# Designing a minibinder for a DUF2833 protein

The target is a DUF2833 domain-containing protein from the Stenotrophomonas maltophilia group.

Target sequence: MNIVRPTVASDAALLARNLRDQDRREIVALTDESMTSVVETSVAASDKCYTWANEGRVVAIFGVAATDIPEIGCTWMLATDELVTEKDFMFSFGTRFVDEFNSMYPVLENYILPDNYVCLKWLERMGFVFDEPEPFGPHGVPFVRFTRILPCA

Starting binder: SSSAYAGYASDPEAYRQEGSPSNRAPDFELDPGLSPREQLEDLLEYMERTGKRVRQLDAMRARLRRAVAAE

Predicted complex (target, then binder):
Amino acid sequence: MNIVRPTVASDAALLARNLRDQDRREIVALTDESMTSVVETSVAASDKCYTWANEGRVVAIFGVAATDIPEIGCTWMLATDELVTEKDFMFSFGTRFVDEFNSMYPVLENYILPDNYVCLKWLERMGFVFDEPEPFGPHGVPFVRFTRILPCA
Amino acid sequence: SSSAYAGYASDPEAYRQEGSPSNRAPDFELDPGLSPREQLEDLLEYMERTGKRVRQLDAMRARLRRAVAAE
Repeated sequence: MNIVRPTVASDAALLARNLRDQDRREIVALTDESMTSVVETSVAASDKCYTWANEGRVVAIFGVAATDIPEIGCTWMLATDELVTEKDFMFSFGTRFVDEFNSMYPVLENYILPDNYVCLKWLERMGFVFDEPEPFGPHGVPFVRFTRILPCA
Repeated sequence: SSSAYAGYASDPEAYRQEGSPSNRAPDFELDPGLSPREQLEDLLEYMERTGKRVRQLDAMRARLRRAVAAE
């Protein structure tokens, strides 16, 4: 059974051991930190953090953290390969959490590799828009900035 | 769903290359003599005309939308 619950401390290490190759590639493009350190840091920085588990296995951890600009929150997700096989469930809960995060930060943002097709499609369906690719991080790898700006009522 | 990394968030400028599109200062200033609604209209027209997509403009848009909603 797939569930989404608040993240607990042990989730980060479990996810880090089993990160999908696409997420490892994105992390290596941005930092020399270990996979465990990256996941733990992302969880610790987050104002809200949730774990997607299937039959007790951590499939993904996701959340939102502050940035240097008060109106802008960094939304993020790191996952195992099970994300791809269970993508229908990912689409089923996405709007709920994206709307919650946008209620906290009127602008949501982050950066994604241009070949992360599954997640690009998910982001587009959730109402994110994409900038032109630009060099980002210490190796100048091209990333796509994505944003979601809360419309006025 | 993958923004893979939150570690950039406290200092995004350290991750940007000098001269990148998102790091460029916009050539746009709000007219302080206008209402928030008029300022928002000017900002949206500028963004539409130029195609610029930078963090400073996104934040300004969000601040103005909140100000308009509070009227």

Every structure and outcome here comes from computational prediction, not from measurement.

## The binder's long loop and charged contacts

Binder loop residue Tyr8 lies against the target's Cys74, Asn110, Tyr111 and Phe136 and hydrogen-bonds to its Glu109. What does Tyr8 to Phe do?

Result: The candidate is predicted to bind far better and becomes the baseline. The ring keeps most of its packing, while the target's Glu109 now forms a salt bridge with binder Arg16. Removing the hydroxyl may free Glu109 for that charged partner.

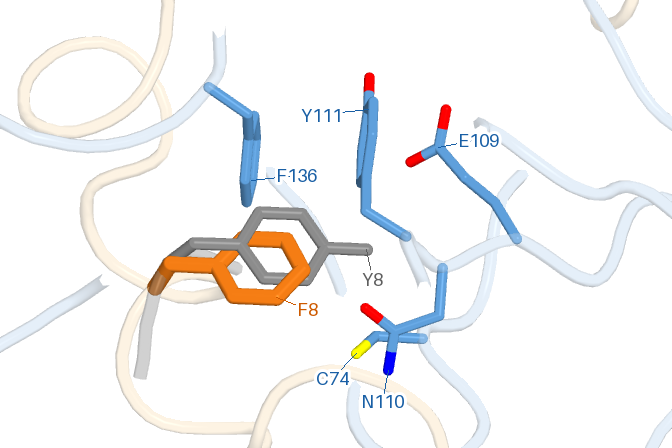
Tyr8 to Phe near target Glu109, Tyr111 and Phe136, with the old side chain gray, the new one orange and target residues blue. Only one of the repeated predictions is pictured each time, with dashes for its possible hydrogen bonds; the description keeps to bonds found in a majority of the models.

Binder Ala9 grazes the target's Ala65, Ala66 and Cys74, and helical Ala59 rests on its Glu71. How do Ala9 to Gln and Ala59 to Asp fare?

Result: Predicted binding is far worse, with no reliable pose. Gln may be too large, or Asp may repel the target's Glu71.

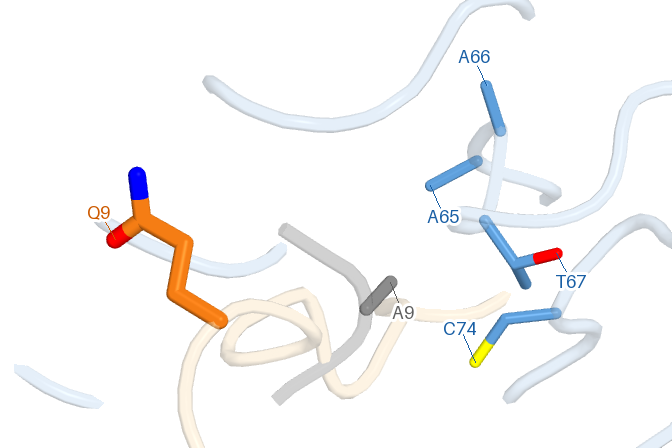
Ala9 to Gln, laid onto the earlier pose, near target Ala65, Ala66 and Cys74.

Binder Ser22 hydrogen-bonds to the target's Tyr111 and Glu134, and binder Arg63 forms a salt bridge with its Glu71. What follows from Ser22 to Lys with Arg63 to Lys?

Result: This pair is predicted to bind far worse. Lys22 trades serine's hydrogen bonds for a salt bridge with target Asp131, while Lys63 touches Glu71 without bridging. Either loss could matter.

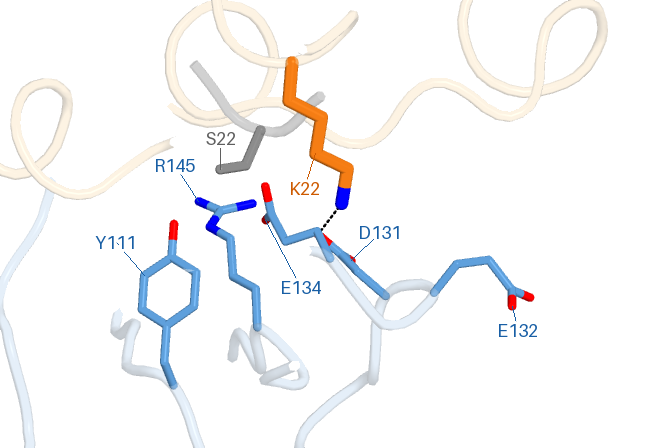
Ser22 to Lys near target Tyr111, Asp131 and Glu134.

Binder loop residue Arg53 forms a salt bridge with the target's Asp131, and binder Ala59 contacts its Glu71. What about Arg53 to Leu with Ala59 to Phe?

Result: The candidate is predicted to bind far worse and cannot be placed with confidence. Leucine cannot pair with an acid, and phenylalanine may crowd the helix's contact.

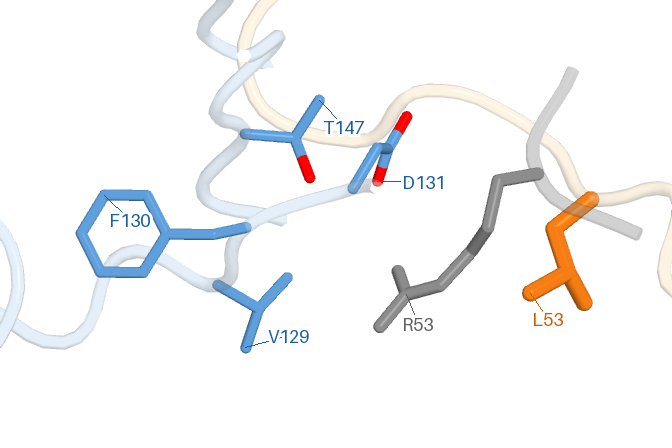
Arg53 to Leu, laid onto the earlier pose, near target Val129, Asp131 and Thr147.

## The aromatic patch and the binder's N-terminus

Binder Arg16 contacts the target's Glu109, Tyr111 and Phe136, while binder Gln17 touches its Pro135 and hydrogen-bonds to its Gly137 backbone. How do Arg16 to Tyr and Gln17 to Arg compare?

Result: Together they are predicted to bind better, and both enter the baseline. Tyr16 gives up the Glu109 salt bridge but still hydrogen-bonds to target Tyr111 and packs against both aromatic rings. Arg17 extends to target Pro138 and Gly140. Ring packing or longer reach could explain the gain.

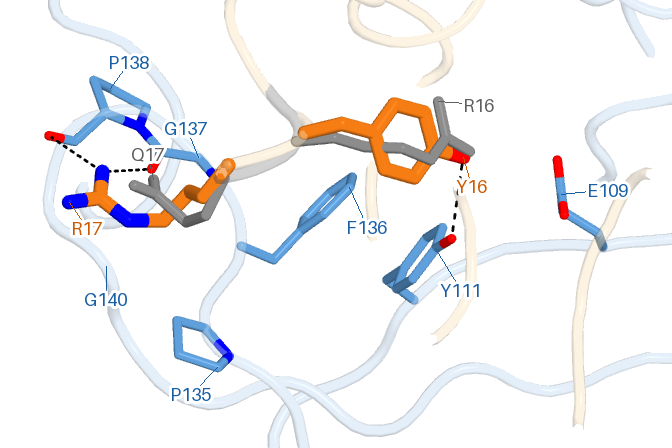
Arg16 to Tyr and Gln17 to Arg near target Tyr111, Pro135, Phe136 and Gly137.

Binder Phe8 sits against the target's Tyr111 and Phe136. Helical binder Asp58 touches target Val107 and Ile149 and forms a salt bridge with Arg145. What do Phe8 to Tyr and Asp58 to Ile bring?

Result: The candidate is predicted to bind better and replaces the baseline. Ile58 loses the salt bridge but plausibly suits its hydrophobic neighbors. Tyr8 packs against target Glu109 without its original hydrogen bond, and binder Arg16 is no longer there to compete. Neither substitution can be credited alone.

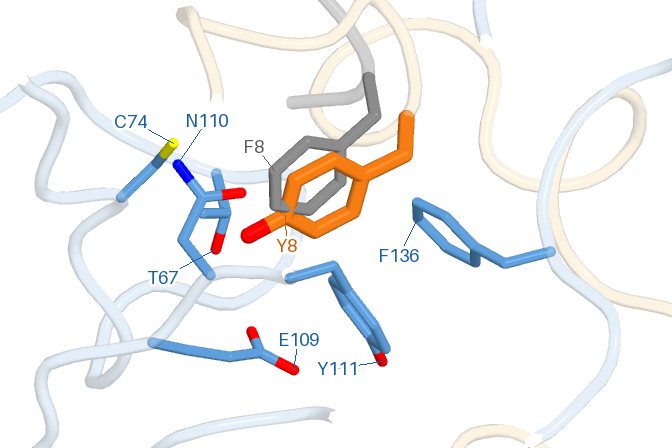
Phe8 to Tyr near target Cys74, Glu109, Tyr111 and Phe136.

Binder Ala4, near the N-terminus, touches the target's Leu78. What is the effect of Ala4 to Ile?

Result: Predicted binding is about the same, so the baseline stays. Ile4 meets the target's Leu30, Thr31 and Val38 instead, apparently an even exchange.

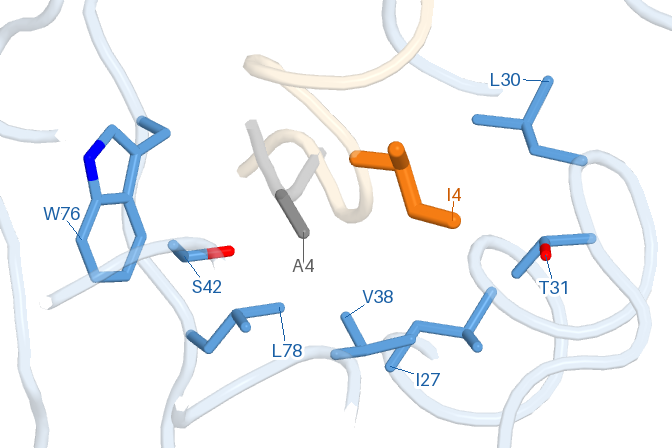
Ala4 to Ile near target Leu30, Thr31, Val38 and Leu78.

Binder Tyr8 nestles among the target's Cys74, Glu109, Tyr111 and Phe136, and binder Arg17 now touches only its Pro135. What happens with Tyr8 to Arg and Arg17 to Gly?

Result: The pair is predicted to bind worse. Arg8 hydrogen-bonds to target Asn110 but leaves Cys74 and Glu109, and Gly17 makes no lasting contact. Lost ring packing or a floppier loop may be responsible.

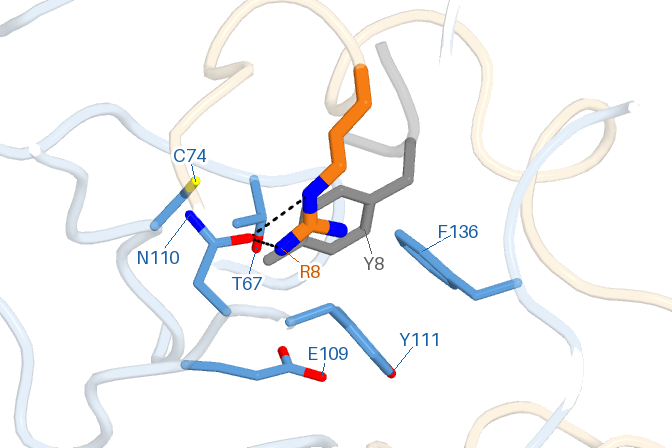
Tyr8 to Arg near target Asn110, Tyr111 and Phe136.

Binder Ser1 makes a backbone hydrogen bond with the target's Met77, and helical binder Arg65 touches its Cys152. How do Ser1 to Thr and Arg65 to Val fare?

Result: Predicted binding is essentially unchanged, and neither is kept. Both contacts survive, and Thr1 adds packing against target Met77, Cys119 and Leu123. These positions seem tolerant, unless the effects cancel.

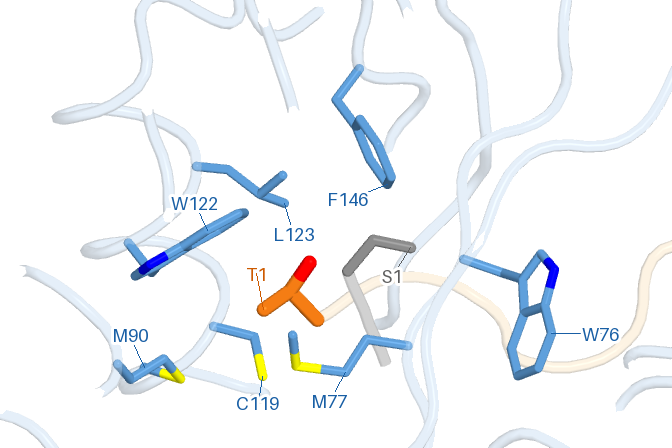
Ser1 to Thr near target Met77, Cys119 and Leu123.

## The binder's helix and loop contacts

Helical binder Arg55 forms salt bridges with the target's Asp68 and Glu109 and lies along its Ile69 and Ile72. What does Arg55 to Pro do?

Result: The candidate is predicted to bind far worse, and its placement is uncertain. Proline removes both the charge and the long chain that match this site, and it may also distort the helix.

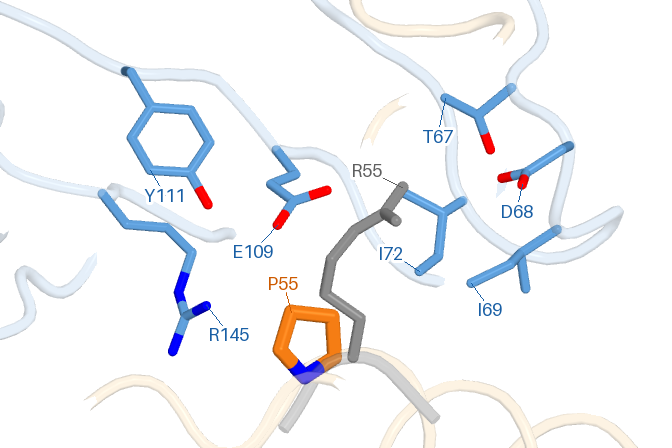
Arg55 to Pro near target Asp68, Ile69, Ile72 and Glu109.

Binder Ser3 hydrogen-bonds with the target's Glu26, Asn110 and Tyr111, while binder Arg63 pairs with its Glu71. What comes of Ser3 to Leu with Arg63 to Gln?

Result: This combination is predicted to bind worse. Leu3 merely leans on target Glu26, and Gln63 has no stable partner. Losing polar contacts at either site is a plausible cause.

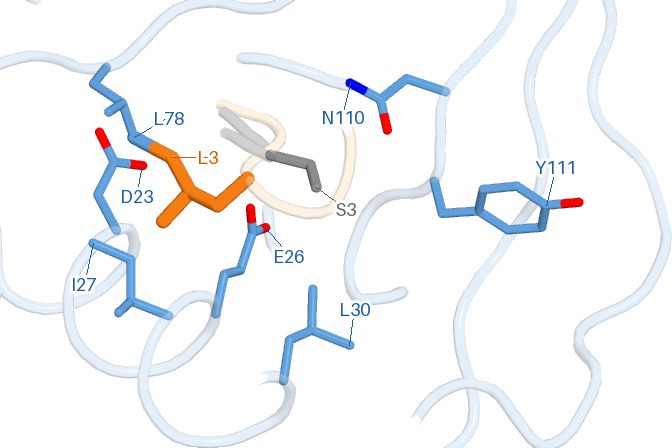
Ser3 to Leu near target Glu26, Asn110 and Tyr111.

Binder Tyr16 packs against the target's Tyr111 and Phe136, hydrogen-bonding to the former. What about Tyr16 to Ile?

Result: On its own, this substitution is predicted to bind far worse. Ile16 touches both rings but cannot make the hydrogen bond, and binder Ser3 and Ala4 lose contacts too. The site seems to need a long side chain with a polar tip, which both arginine and tyrosine supply.

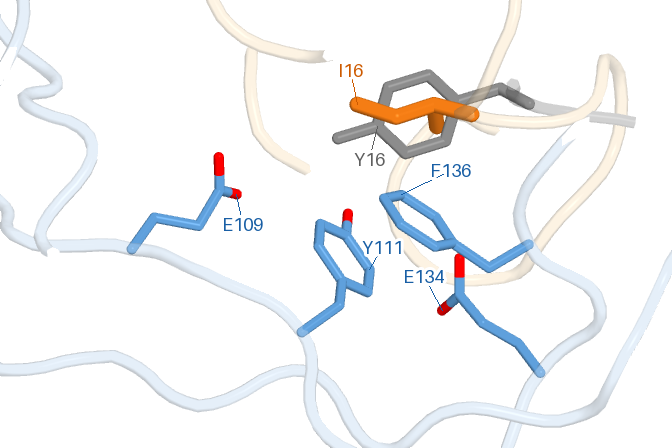
Tyr16 to Ile near target Tyr111 and Phe136.

Binder Arg53 now forms a salt bridge with target Asp131 and hydrogen-bonds to Thr147 and, through its backbone, to Arg145. How does Arg53 to Leu fare alone?

Result: Predicted binding is worse. Only the backbone bond remains, suggesting that arginine's polar contacts outweigh any repulsion from target Arg145. The larger drop seen earlier may reflect the accompanying Ala59 to Phe, although the baseline also differed.

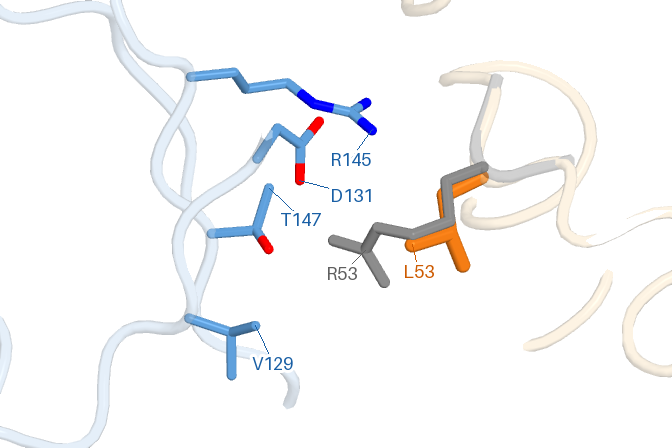
Arg53 to Leu near target Asp131, Arg145 and Thr147.

Binder loop residue Pro21 touches the target's Glu134, and helical Ala62 rests on its Glu71 and Pro106. What do Pro21 to Val and Ala62 to Ile change?

Result: The candidate is predicted to bind about as well as the baseline, which stands. Val21 adds a backbone hydrogen bond to target Glu134, and Ile62 reaches Ala153. Contacts lost by binder Ser3, Ala4 and Ser22 may offset these gains.

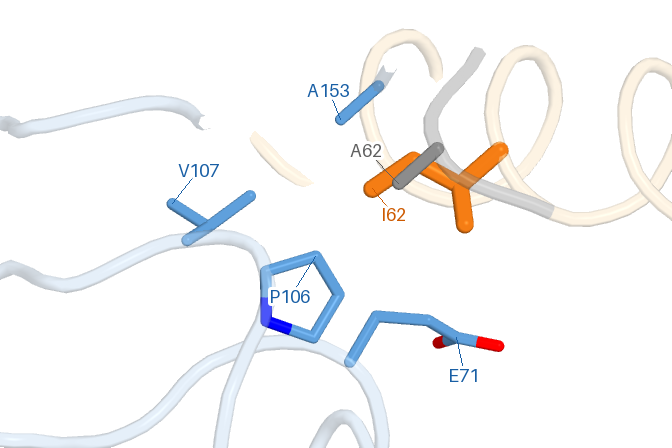
Ala62 to Ile near target Glu71, Pro106 and Ala153.

## The target's Pro135 loop and other edges of the site

Binder Arg17 lies against the target's Pro135, and binder Arg63 forms a salt bridge with its Glu71. What follows from Arg17 to Ser with Arg63 to His?

Result: The pair is predicted to bind worse. Ser17 only brushes target Pro135, and His63 loses hold of Glu71. Either shorter side chain may lack the necessary reach.

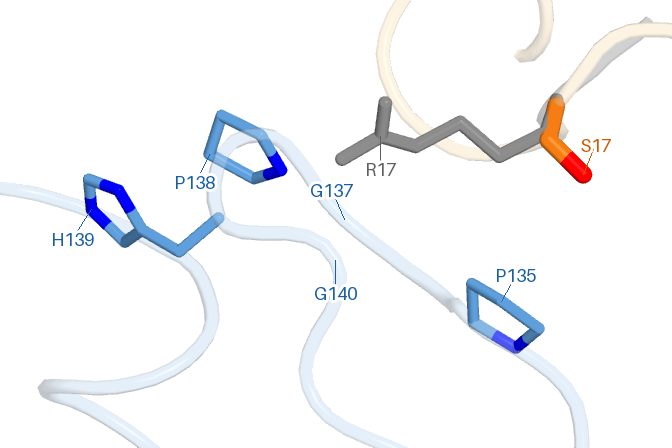
Arg17 to Ser near target Pro135, Gly137 and Pro138.

Binder Ser2 lightly touches several target residues, including Glu26, Met77 and Leu78, while binder Arg17 contacts the target's Pro135. How do Ser2 to Asp and Arg17 to Val compare?

Result: Predicted binding is far worse, and the binder shifts position. Val17 touches target Pro135 and Phe136, while Asp2 remains loosely engaged. An acid near target Glu26 could be unfavorable, but valine may contribute too.

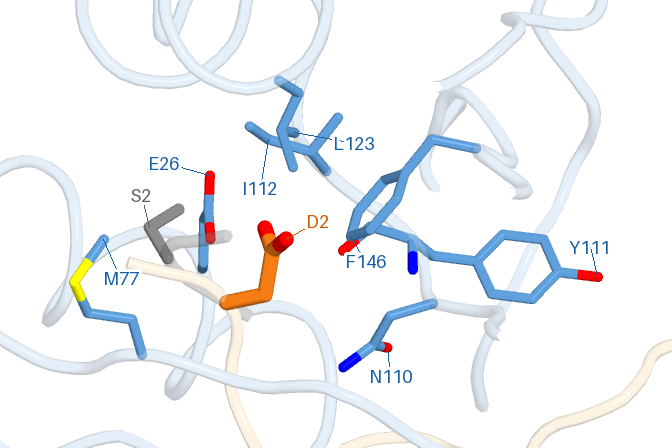
Ser2 to Asp near target Glu26, Met77 and Ile112.

Binder Tyr16 engages the target's Tyr111 and Phe136, and binder Arg17 its Pro135. What happens with Tyr16 to Leu and Arg17 to Asn?

Result: This candidate is predicted to bind far worse. Asn17 gains a hydrogen bond to the target's Gly137 backbone, but Leu16 loses the one to Tyr111. The resemblance to Ile16 makes position 16 the likelier cause.

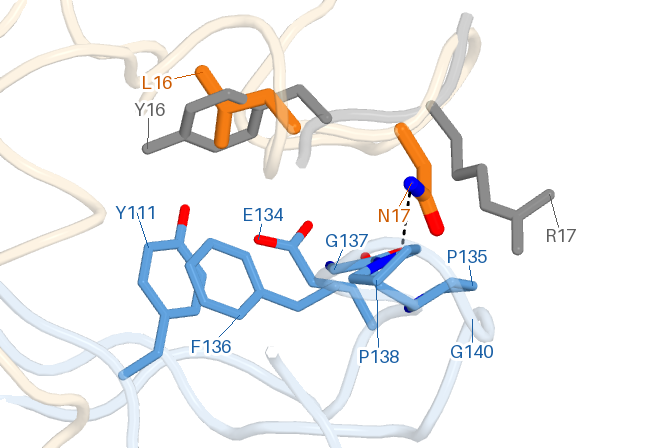
Tyr16 to Leu and Arg17 to Asn near target Tyr111, Phe136 and Gly137.

Binder Ala9 touches target Thr67 and shares a backbone hydrogen bond with Asp68, while binder Arg55 bridges the target's Asp68 and Glu109. What do Ala9 to Arg and Arg55 to Ala do?

Result: No dependable pose emerges, and the pair is predicted to bind far worse. Alanine, unlike proline, suits a helix, so the missing Arg55 side chain is a plausible cause. Crowding by Arg9 is also possible.

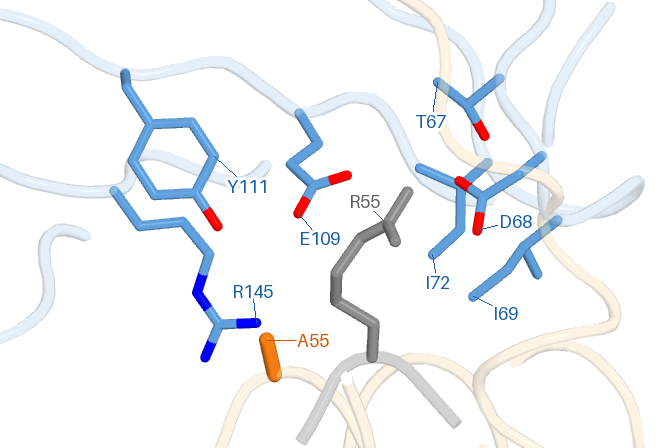
Arg55 to Ala, laid onto the earlier pose, near target Asp68, Ile72 and Glu109.

Binder Ser1 bonds to the target's Met77 backbone, and binder Tyr16 to its Tyr111. What about Ser1 to Asn with Tyr16 to Leu?

Result: Predicted binding is far worse. Asn1 still hydrogen-bonds to target Met77 and adds packing against Leu123, whereas Leu16 again cannot hydrogen-bond to Tyr111. That recurring loss is the more probable explanation.

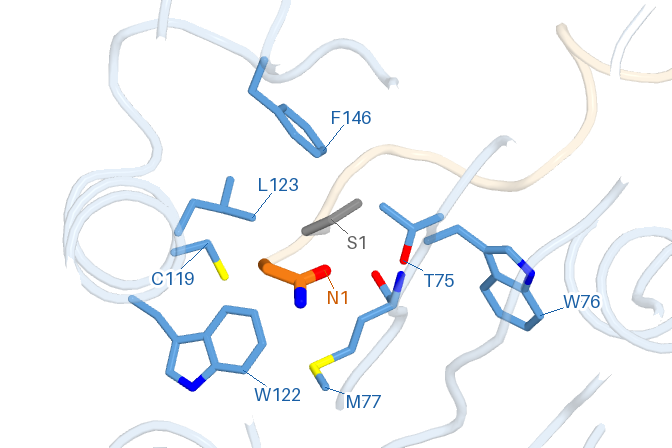
Ser1 to Asn near target Met77 and Leu123.

## The whole interface

The best design carries Arg16 to Tyr, Gln17 to Arg and Asp58 to Ile, with position 8 back at tyrosine. It is predicted to bind far better than the starting binder, with a confidently modelled interface.

Final binder: SSSAYAGYASDPEAYYREGSPSNRAPDFELDPGLSPREQLEDLLEYMERTGKRVRQLIAMRARLRRAVAAE

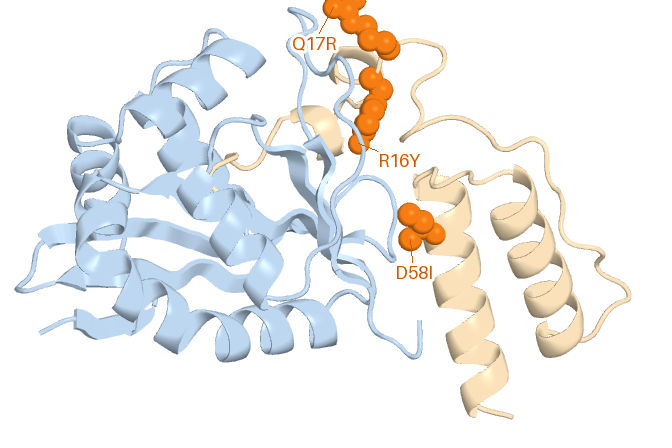
The final complex, with the target pale blue, the binder pale orange and side chains that differ from the start as orange spheres.

Against the target's Tyr111 and Phe136, the predictions favor an aromatic ring at binder position 8, where the choice of Phe or Tyr seems to depend on context. At position 16 they favor a long side chain that both packs and hydrogen-bonds, such as tyrosine. Avoid Ile and probably Leu there.

Toward the target's acids, they favor arginine: binder Arg55 for Asp68 and Glu109, and Arg53 for Asp131. Keep proline out of position 55. Binder Arg63 facing target Glu71, Arg17 against Pro135 and hydrophobic Ile58 against Val107 and Ile149 also appear favorable, though none was changed alone.

With the same caution, the predictions favor small, polar serines at binder positions 3 and 22 and alanines at 9 and 59, and they discourage an acid at position 2. Extra hydrophobic bulk at positions 4 and 62 appears tolerated but brings no predicted gain.